# A minibinder against a C1q domain-containing protein from Potamilus streckersoni

The starting 92-residue minibinder covered a largely hydrophobic β-strand surface with a charged rim on the target, a C1q domain-containing protein from Potamilus streckersoni, and extended along its N-terminal region. All structures were modeled, so every effect on binding is a prediction rather than a measurement.

Target sequence: MNLLILFLLPIIYDVVRSEHVSTFTDVFDLVAKYNTLMEEQIKTKEYDRPRFKVYTEQYVSTDYVTFYLNETIQFSDVRENVKGCYNSSTSVFQAPVSGLYLFYIGQTEPRGDLLQADIVRGNGHEIIGFLASYILNTKNEVYVIANLDADEDVWIECAISQCWSRYGFYLMFSGVLLQEL

Starting binder: MWKLDTQIIVDQEGNSVIVRMKLKNDDGEKKEFEGEVEFEDPIPSVIIIPVDITLFYDEDGKVKKVKATLDVIDLDDPNRIERVVVPFELID

Modelled complex:
Amino acid sequence: MNLLILFLLPIIYDVVRSEHVSTFTDVFDLVAKYNTLMEEQIKTKEYDRPRFKVYTEQYVSTDYVTFYLNETIQFSDVRENVKGCYNSSTSVFQAPVSGLYLFYIGQTEPRGDLLQADIVRGNGHEIIGFLASYILNTKNEVYVIANLDADEDVWIECAISQCWSRYGFYLMFSGVLLQEL
Amino acid sequence: MWKLDTQIIVDQEGNSVIVRMKLKNDDGEKKEFEGEVEFEDPIPSVIIIPVDITLFYDEDGKVKKVKATLDVIDLDDPNRIERVVVPFELID
């Protein structure tokens, strides 16, 4: 009878006590579904999670687009809005269920604009992330993971006295439920 | 019970990105931790998903360290996922 293998695991344990907190069970499946959903969304019916993908207005040909401090940046080009979680009239996401959400905001093209944008959650008006772009024709992006309550709002605000761009900001804002909690 | 509240990438130092986690307990107490994920040059654009979080307490029952299993997803090739275990230190 040889059970030596059964006793190799205890050597790994820490000297002090620990508490295991699990956030996700099948992260690879979530990522694979997220990538698949960007390409094959209408065919995935078994599990339909809240998500959205919206863009600022593109092809603005004549005038500067401007937002002032604390104005909500408007995303009028709606590409996805599963479970109706994004209000295109207000440009505000509202969590339909409590859970862990992934948000992404980025410029789709290098831009010579002036933008400082905060990602804001509604409980206490908390800034949870930010994106900055200066007049250097660069591309910027940020993501944040947030544990939201049901009905909690998330939106994008101009964080400086004036955000402006010629021909539009070329921003994309997206979010997806990672895990209901 | 402690759970993840937020996670972001806050900075880039050398060939590393700095990840900040905020944890929250049932009483609304929050604690912040930072860890590093090291990359080869050039540093790719990534999304980092927390998979598992382990809290380590000292002899006085205070949270001293966090260890997290993270999935690192390359935004230029999002089917490439690397799973790493990262120690996080309390920053208050």

The binder's first strand formed backbone hydrogen bonds with target Ile145 and Asn147, while its fourth ran along target residues from Arg17 to Phe24. Each mutant was compared with the parent, the best design up to that point. Substitutions always refer to the binder.

## 1. Positions 8 and 82

Ile8→Arg + Glu82→Tyr raised computed binding, and this mutant became the parent. In the first strand, Arg8 packed on target Val144 as isoleucine had, presumably through its aliphatic stem. Position 82 made no steady contact before or after. The pose shifted, but these contacts did not explain the gain.

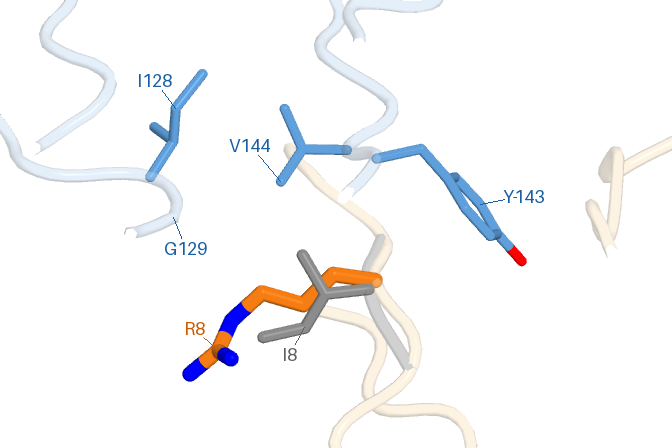
Ile8→Arg near target Ile128, Gly129, Tyr143 and Val144, with the old side chain gray, the new one orange and target residues blue. The close-ups each come from a single predicted structure, whose polar contacts are dashed; some don't hold up in repeat predictions, and the text doesn't count them.

## 2. Positions 7 and 46

With Gln7→Arg + Val46→Ile, computed binding fell sharply, and no reliable pose emerged. Binder Gln7 had paired with the backbone of target Ile145, while Val46 had only grazed target Tyr143. A charge beside this hydrophobic strand may have been unfavorable.

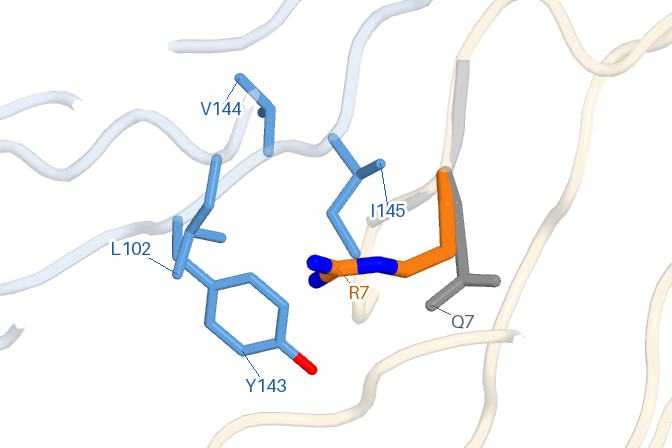
Gln7→Arg on the parent's pose, near target Leu102, Tyr143, Val144 and Ile145.

## 3. Positions 7 and 8

Gln7→Arg + Arg8→Trp sent computed binding far down and left the binder's placement uncertain. The original residues had met target Ile145 and Val144, respectively. Arg7 recurred here, although the bulky tryptophan could also have disturbed strand pairing.

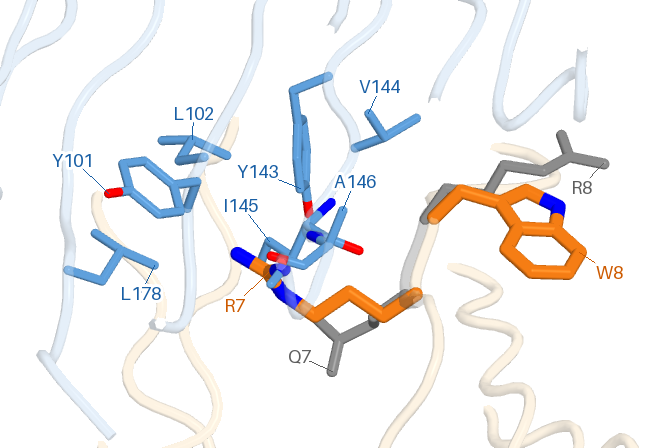
Gln7→Arg + Arg8→Trp on the parent's pose, near target Tyr143, Val144, Ile145 and Ala146.

## 4. Positions 4 and 7

Leu4→Lys + Gln7→Leu greatly lowered computed binding, without a dependable pose. Binder Leu4 had packed on target Leu100 and hydrogen-bonded through its backbone to target Asn147. Lysine probably suited that nonpolar contact poorly, but its effect could not be separated from that of Leu7.

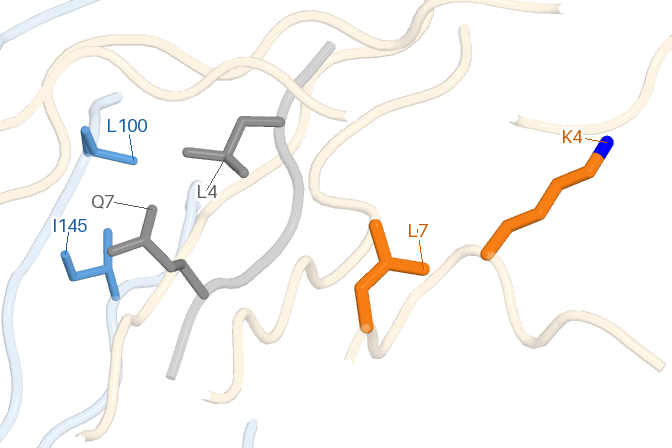
Leu4→Lys + Gln7→Leu on the parent's pose, near target Leu100 and Ile145.

## 5. Positions 9 and 50

For Ile9→Leu + Pro50→Gly, computed binding dropped steeply. The binder adopted a different pose, losing Ile9's light touch on target Tyr143 and Pro50's packing on target Ile145. Replacing a rigid ring with glycine may have loosened the fourth strand.

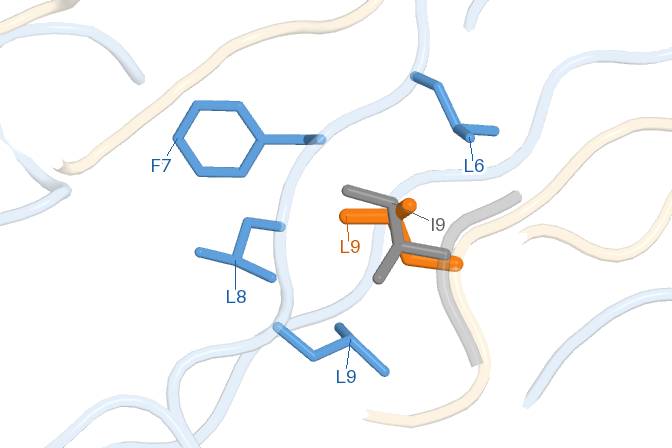
Ile9→Leu in the mutant's pose, near target Leu6, Phe7, Leu8 and Leu9.

## 6. Positions 6 and 44

Thr6→Asp + Pro44→Ala reduced computed binding. In a shifted pose, binder Asp6 kept threonine's packing on target Ile128 and Ala146 but brought a negative charge near target Glu126, a plausible source of repulsion. The loop substitution removed a marginal contact with target Lys139.

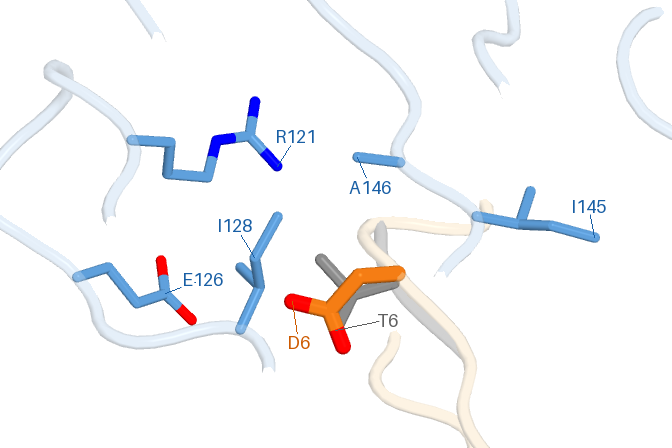
Thr6→Asp near target Arg121, Glu126, Ile128 and Ala146.

## 7. Positions 5 and 44

After Asp5→Ala + Pro44→Val, computed binding was much lower and the pose unresolved. Binder Asp5 had paired with the backbone of target Asn147 and formed a salt bridge with target Arg121, despite lying near target Glu126. Losing that bridge seemed more consequential than altering the peripheral proline.

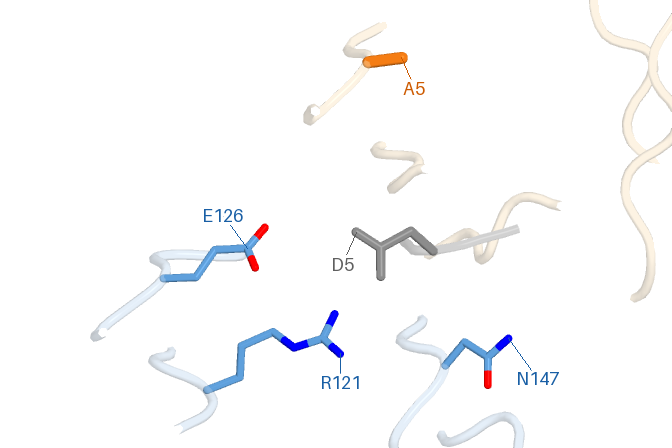
Asp5→Ala on the parent's pose, near target Arg121, Glu126 and Asn147.

## 8. Positions 45 and 48

Ser45→Asp + Ile48→Arg caused a large fall in computed binding and yielded no trustworthy pose. The parent's residues had only brushed target Glu141 and Ile145, respectively. An acid beside glutamate or a charge beside isoleucine could each have been costly.

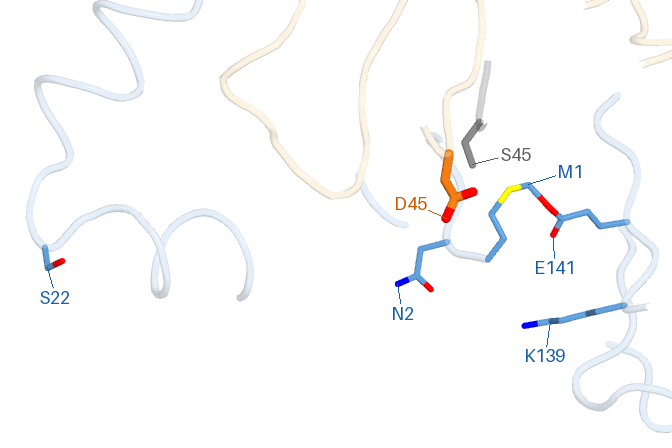
Ser45→Asp near target Ser22, Lys139 and Glu141.

## 9. Positions 1 and 49

With Met1→Gly + Ile49→Leu, computed binding went up, and both substitutions were carried forward. Position 1 had no steady contact in either design, whereas fourth-strand residue 49 moved from target Leu178 to Tyr34. As the pose shifted, binder Ile47 and Ile73 gained packing on target Leu30, and binder Ile81 on Tyr34. Fuller hydrophobic coverage of this target helix was a likely explanation.

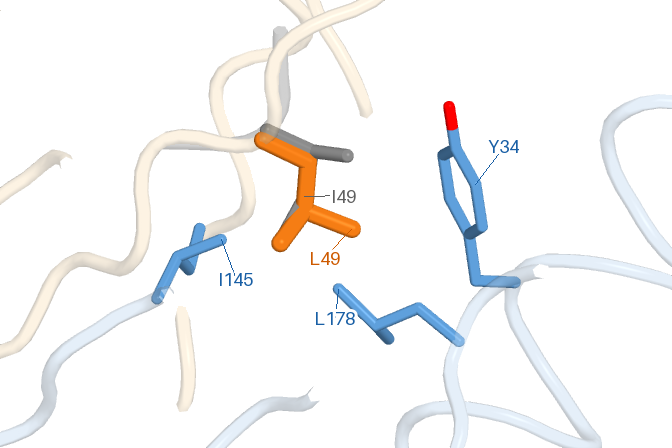
Ile49→Leu near target Tyr34, Ile145 and Leu178.

## 10. Positions 46 and 48

Val46→Pro + Ile48→Val drove computed binding well below the new parent's. Both new residues made only faint contact, but the pose shifted, and binder Ile81 lost its packing on target Tyr34 and Leu37. Binder Lys30 also approached the like charge of target Arg121. Proline, lacking a backbone NH, may have distorted the fourth strand.

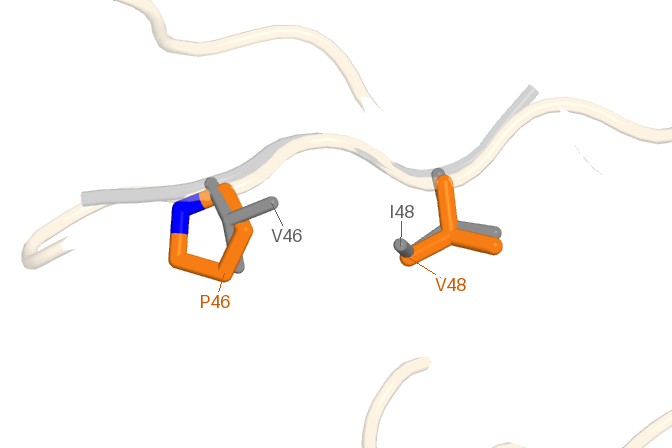
Val46→Pro + Ile48→Val, with no target residue close enough to be drawn.

## 11. Positions 62 and 75

Lys62→Asp + Leu75→Pro left computed binding essentially unchanged, and the parent was retained. Loop position 62 had no steady contact either way. Binder residue 75 lost its packing on target Leu30 and Tyr143, while binder Ser45 gained a hydrogen bond to target Glu141. The lost packing was apparently dispensable or compensated.

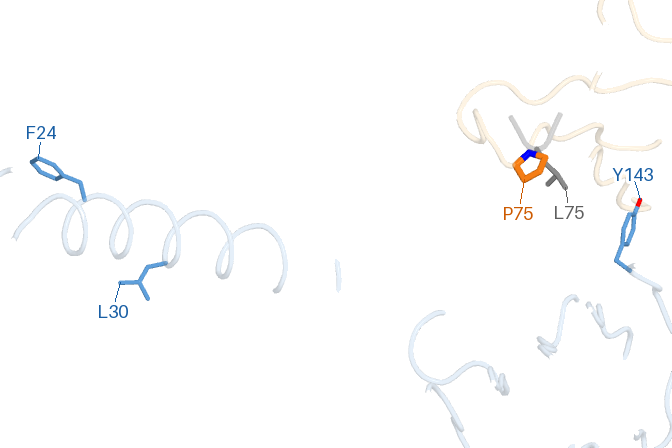
Leu75→Pro near target Phe24, Leu30 and Tyr143.

## 12. Positions 3 and 49

Under Lys3→Ala + Leu49→Met, computed binding went down. Binder Met49 kept the contact with target Tyr34 and also reached target Leu178, so broader packing did not ensure a gain. Ala3 lost a glancing contact with target Asn147, and binder Lys30 neared target Arg121, possibly adding repulsion.

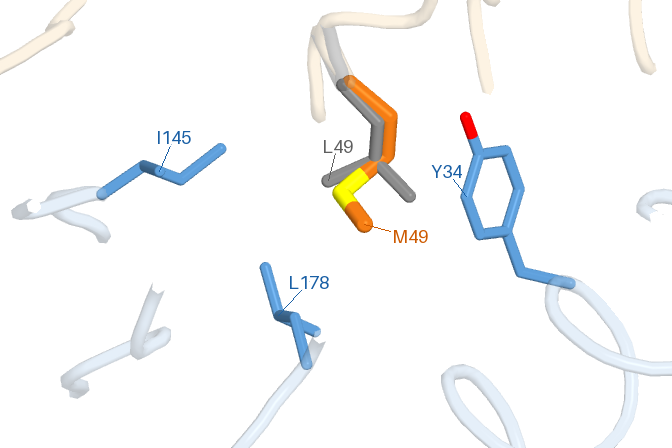
Leu49→Met near target Tyr34, Ile145 and Leu178.

## 13. Positions 5 and 75

Asp5→Tyr + Leu75→Phe cut computed binding severely, leaving no credible pose. Tyrosine could not reproduce the salt bridge to target Arg121. Phenylalanine may also have crowded target Leu30 and Tyr143, where leucine had packed.

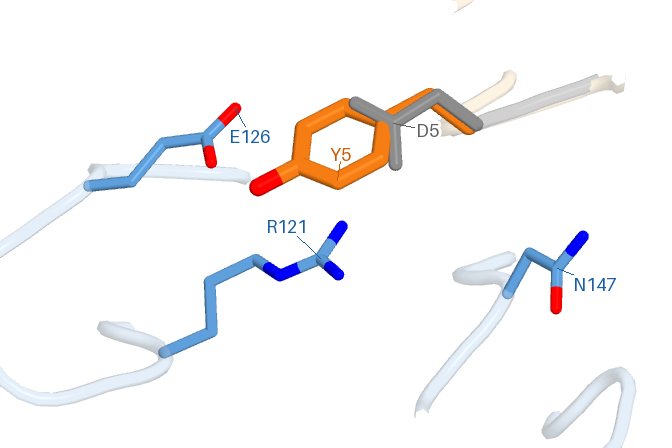
Asp5→Tyr on the parent's pose, near target Arg121, Glu126 and Asn147.

## 14. Positions 4 and 81

With Leu4→Gln + Ile81→Tyr, computed binding plunged and the binder could not be placed reliably. Binder Leu4 had rested on target Leu100, and sixth-strand Ile81 on target Tyr34, Leu37 and Met38. Added polarity at the first site or bulk at the second could have disrupted packing.

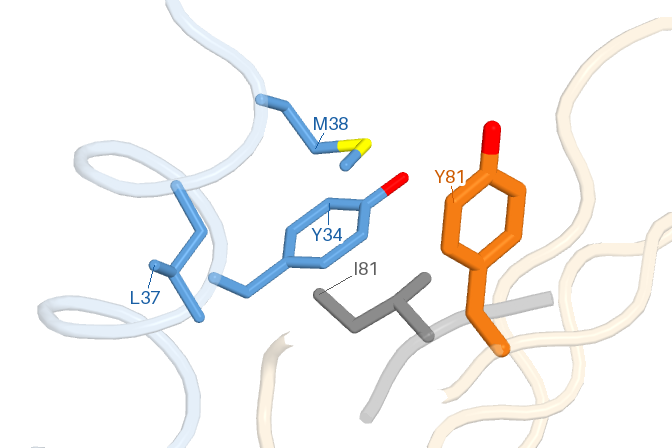
Ile81→Tyr on the parent's pose, near target Tyr34, Leu37 and Met38.

## 15. Positions 5 and 7

Asp5→Glu + Gln7→Leu lowered computed binding by a wide margin. Both residues kept their contacts, including the backbone pairing and the salt bridge to target Arg121. However, the pose shifted, separating binder Leu75 from target Tyr143 and binder Ile81 from target Tyr34, and new contacts around Tyr143 and Glu141 did not compensate. Side-chain geometry in the first strand therefore appeared to matter alongside charge.

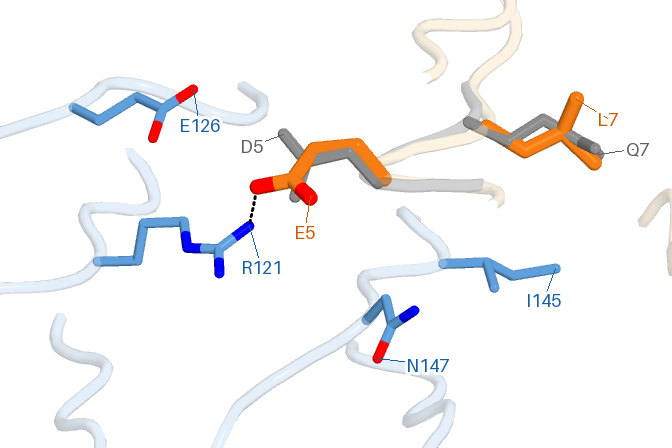
Asp5→Glu + Gln7→Leu near target Arg121, Glu126, Ile145 and Asn147.

## 16. Positions 5 and 6

Asp5→Ile + Thr6→Ile produced a steep decline in computed binding and no well-defined pose. The pair removed the acid facing target Arg121 and enlarged the side chain against target Ile128 and Ala146. Either change could have unsettled the paired strand.

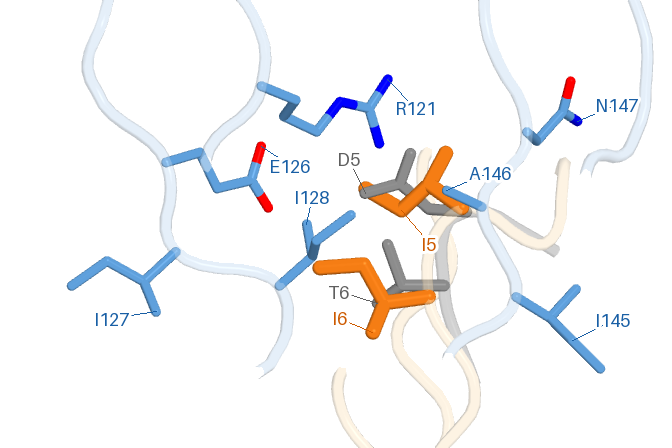
Asp5→Ile + Thr6→Ile on the parent's pose, near target Arg121, Glu126, Ile128 and Ala146.

## 17. Positions 3 and 30

Lys3→Thr + Lys30→Arg brought computed binding down. Binder Thr3 still skimmed target Asn147, but third-strand Arg30 only grazed target Glu126, with which lysine had formed a salt bridge. The pose shifted, and packing on target Leu30, Tyr34 and Leu37 diminished. Both losses may have contributed.

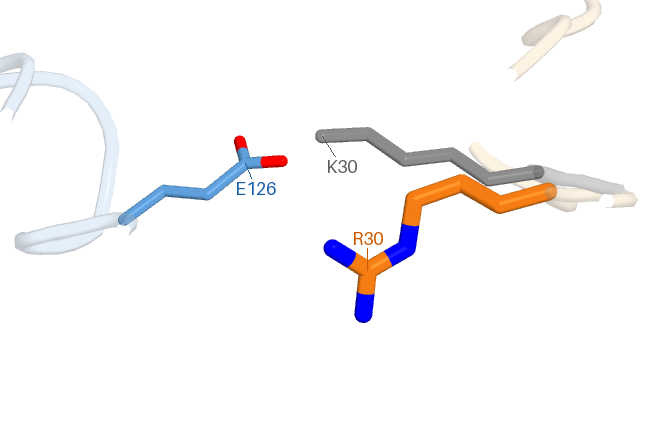
Lys30→Arg near target Glu126.

## Final design and target preferences

The best design was mutant 9, carrying Met1→Gly + Ile8→Arg + Ile49→Leu + Glu82→Tyr. Its computed binding was far above that of the starting design, and its interface was modeled with confidence.

Final binder: GWKLDTQRIVDQEGNSVIVRMKLKNDDGEKKEFEGEVEFEDPIPSVIILPVDITLFYDEDGKVKKVKATLDVIDLDDPNRIYRVVVPFELID

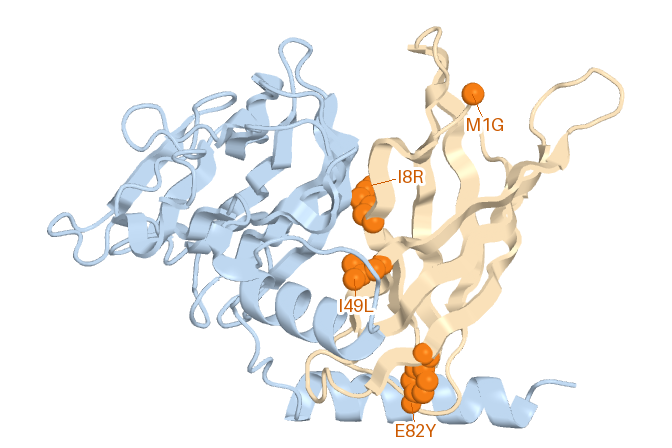
The final complex, with the target pale blue, the binder pale orange and side chains that differ from the start shown as orange spheres.

Because substitutions came in pairs, preferences at single positions remained inferences. The predictions favored a first strand paired with target Ile145 and Asn147. This strand offered nonpolar Leu4 to target Leu100, short, acidic Asp5 to Arg121, compact, neutral Thr6 to Ile128 and Ala146, Gln7 to Ile145, and the aliphatic stem of Arg8 to Val144. Every mutant altering binder positions 4 to 7 lost computed binding.

The predictions also favored aliphatic side chains at binder positions 47, 49, 73 and 81 against the target helix bearing Leu30, Tyr34, Leu37 and Met38, with binder Pro50 on target Ile145. At the edges, binder Lys22 and Lys30 formed salt bridges with target Glu126, as did binder Arg83 with target Glu40.

The models argued against removing the acid facing target Arg121, adding acids near target Glu126 or Glu141, placing charges against target Leu100 or Ile145, and making fourth-strand changes that pulled the binder away from the helix.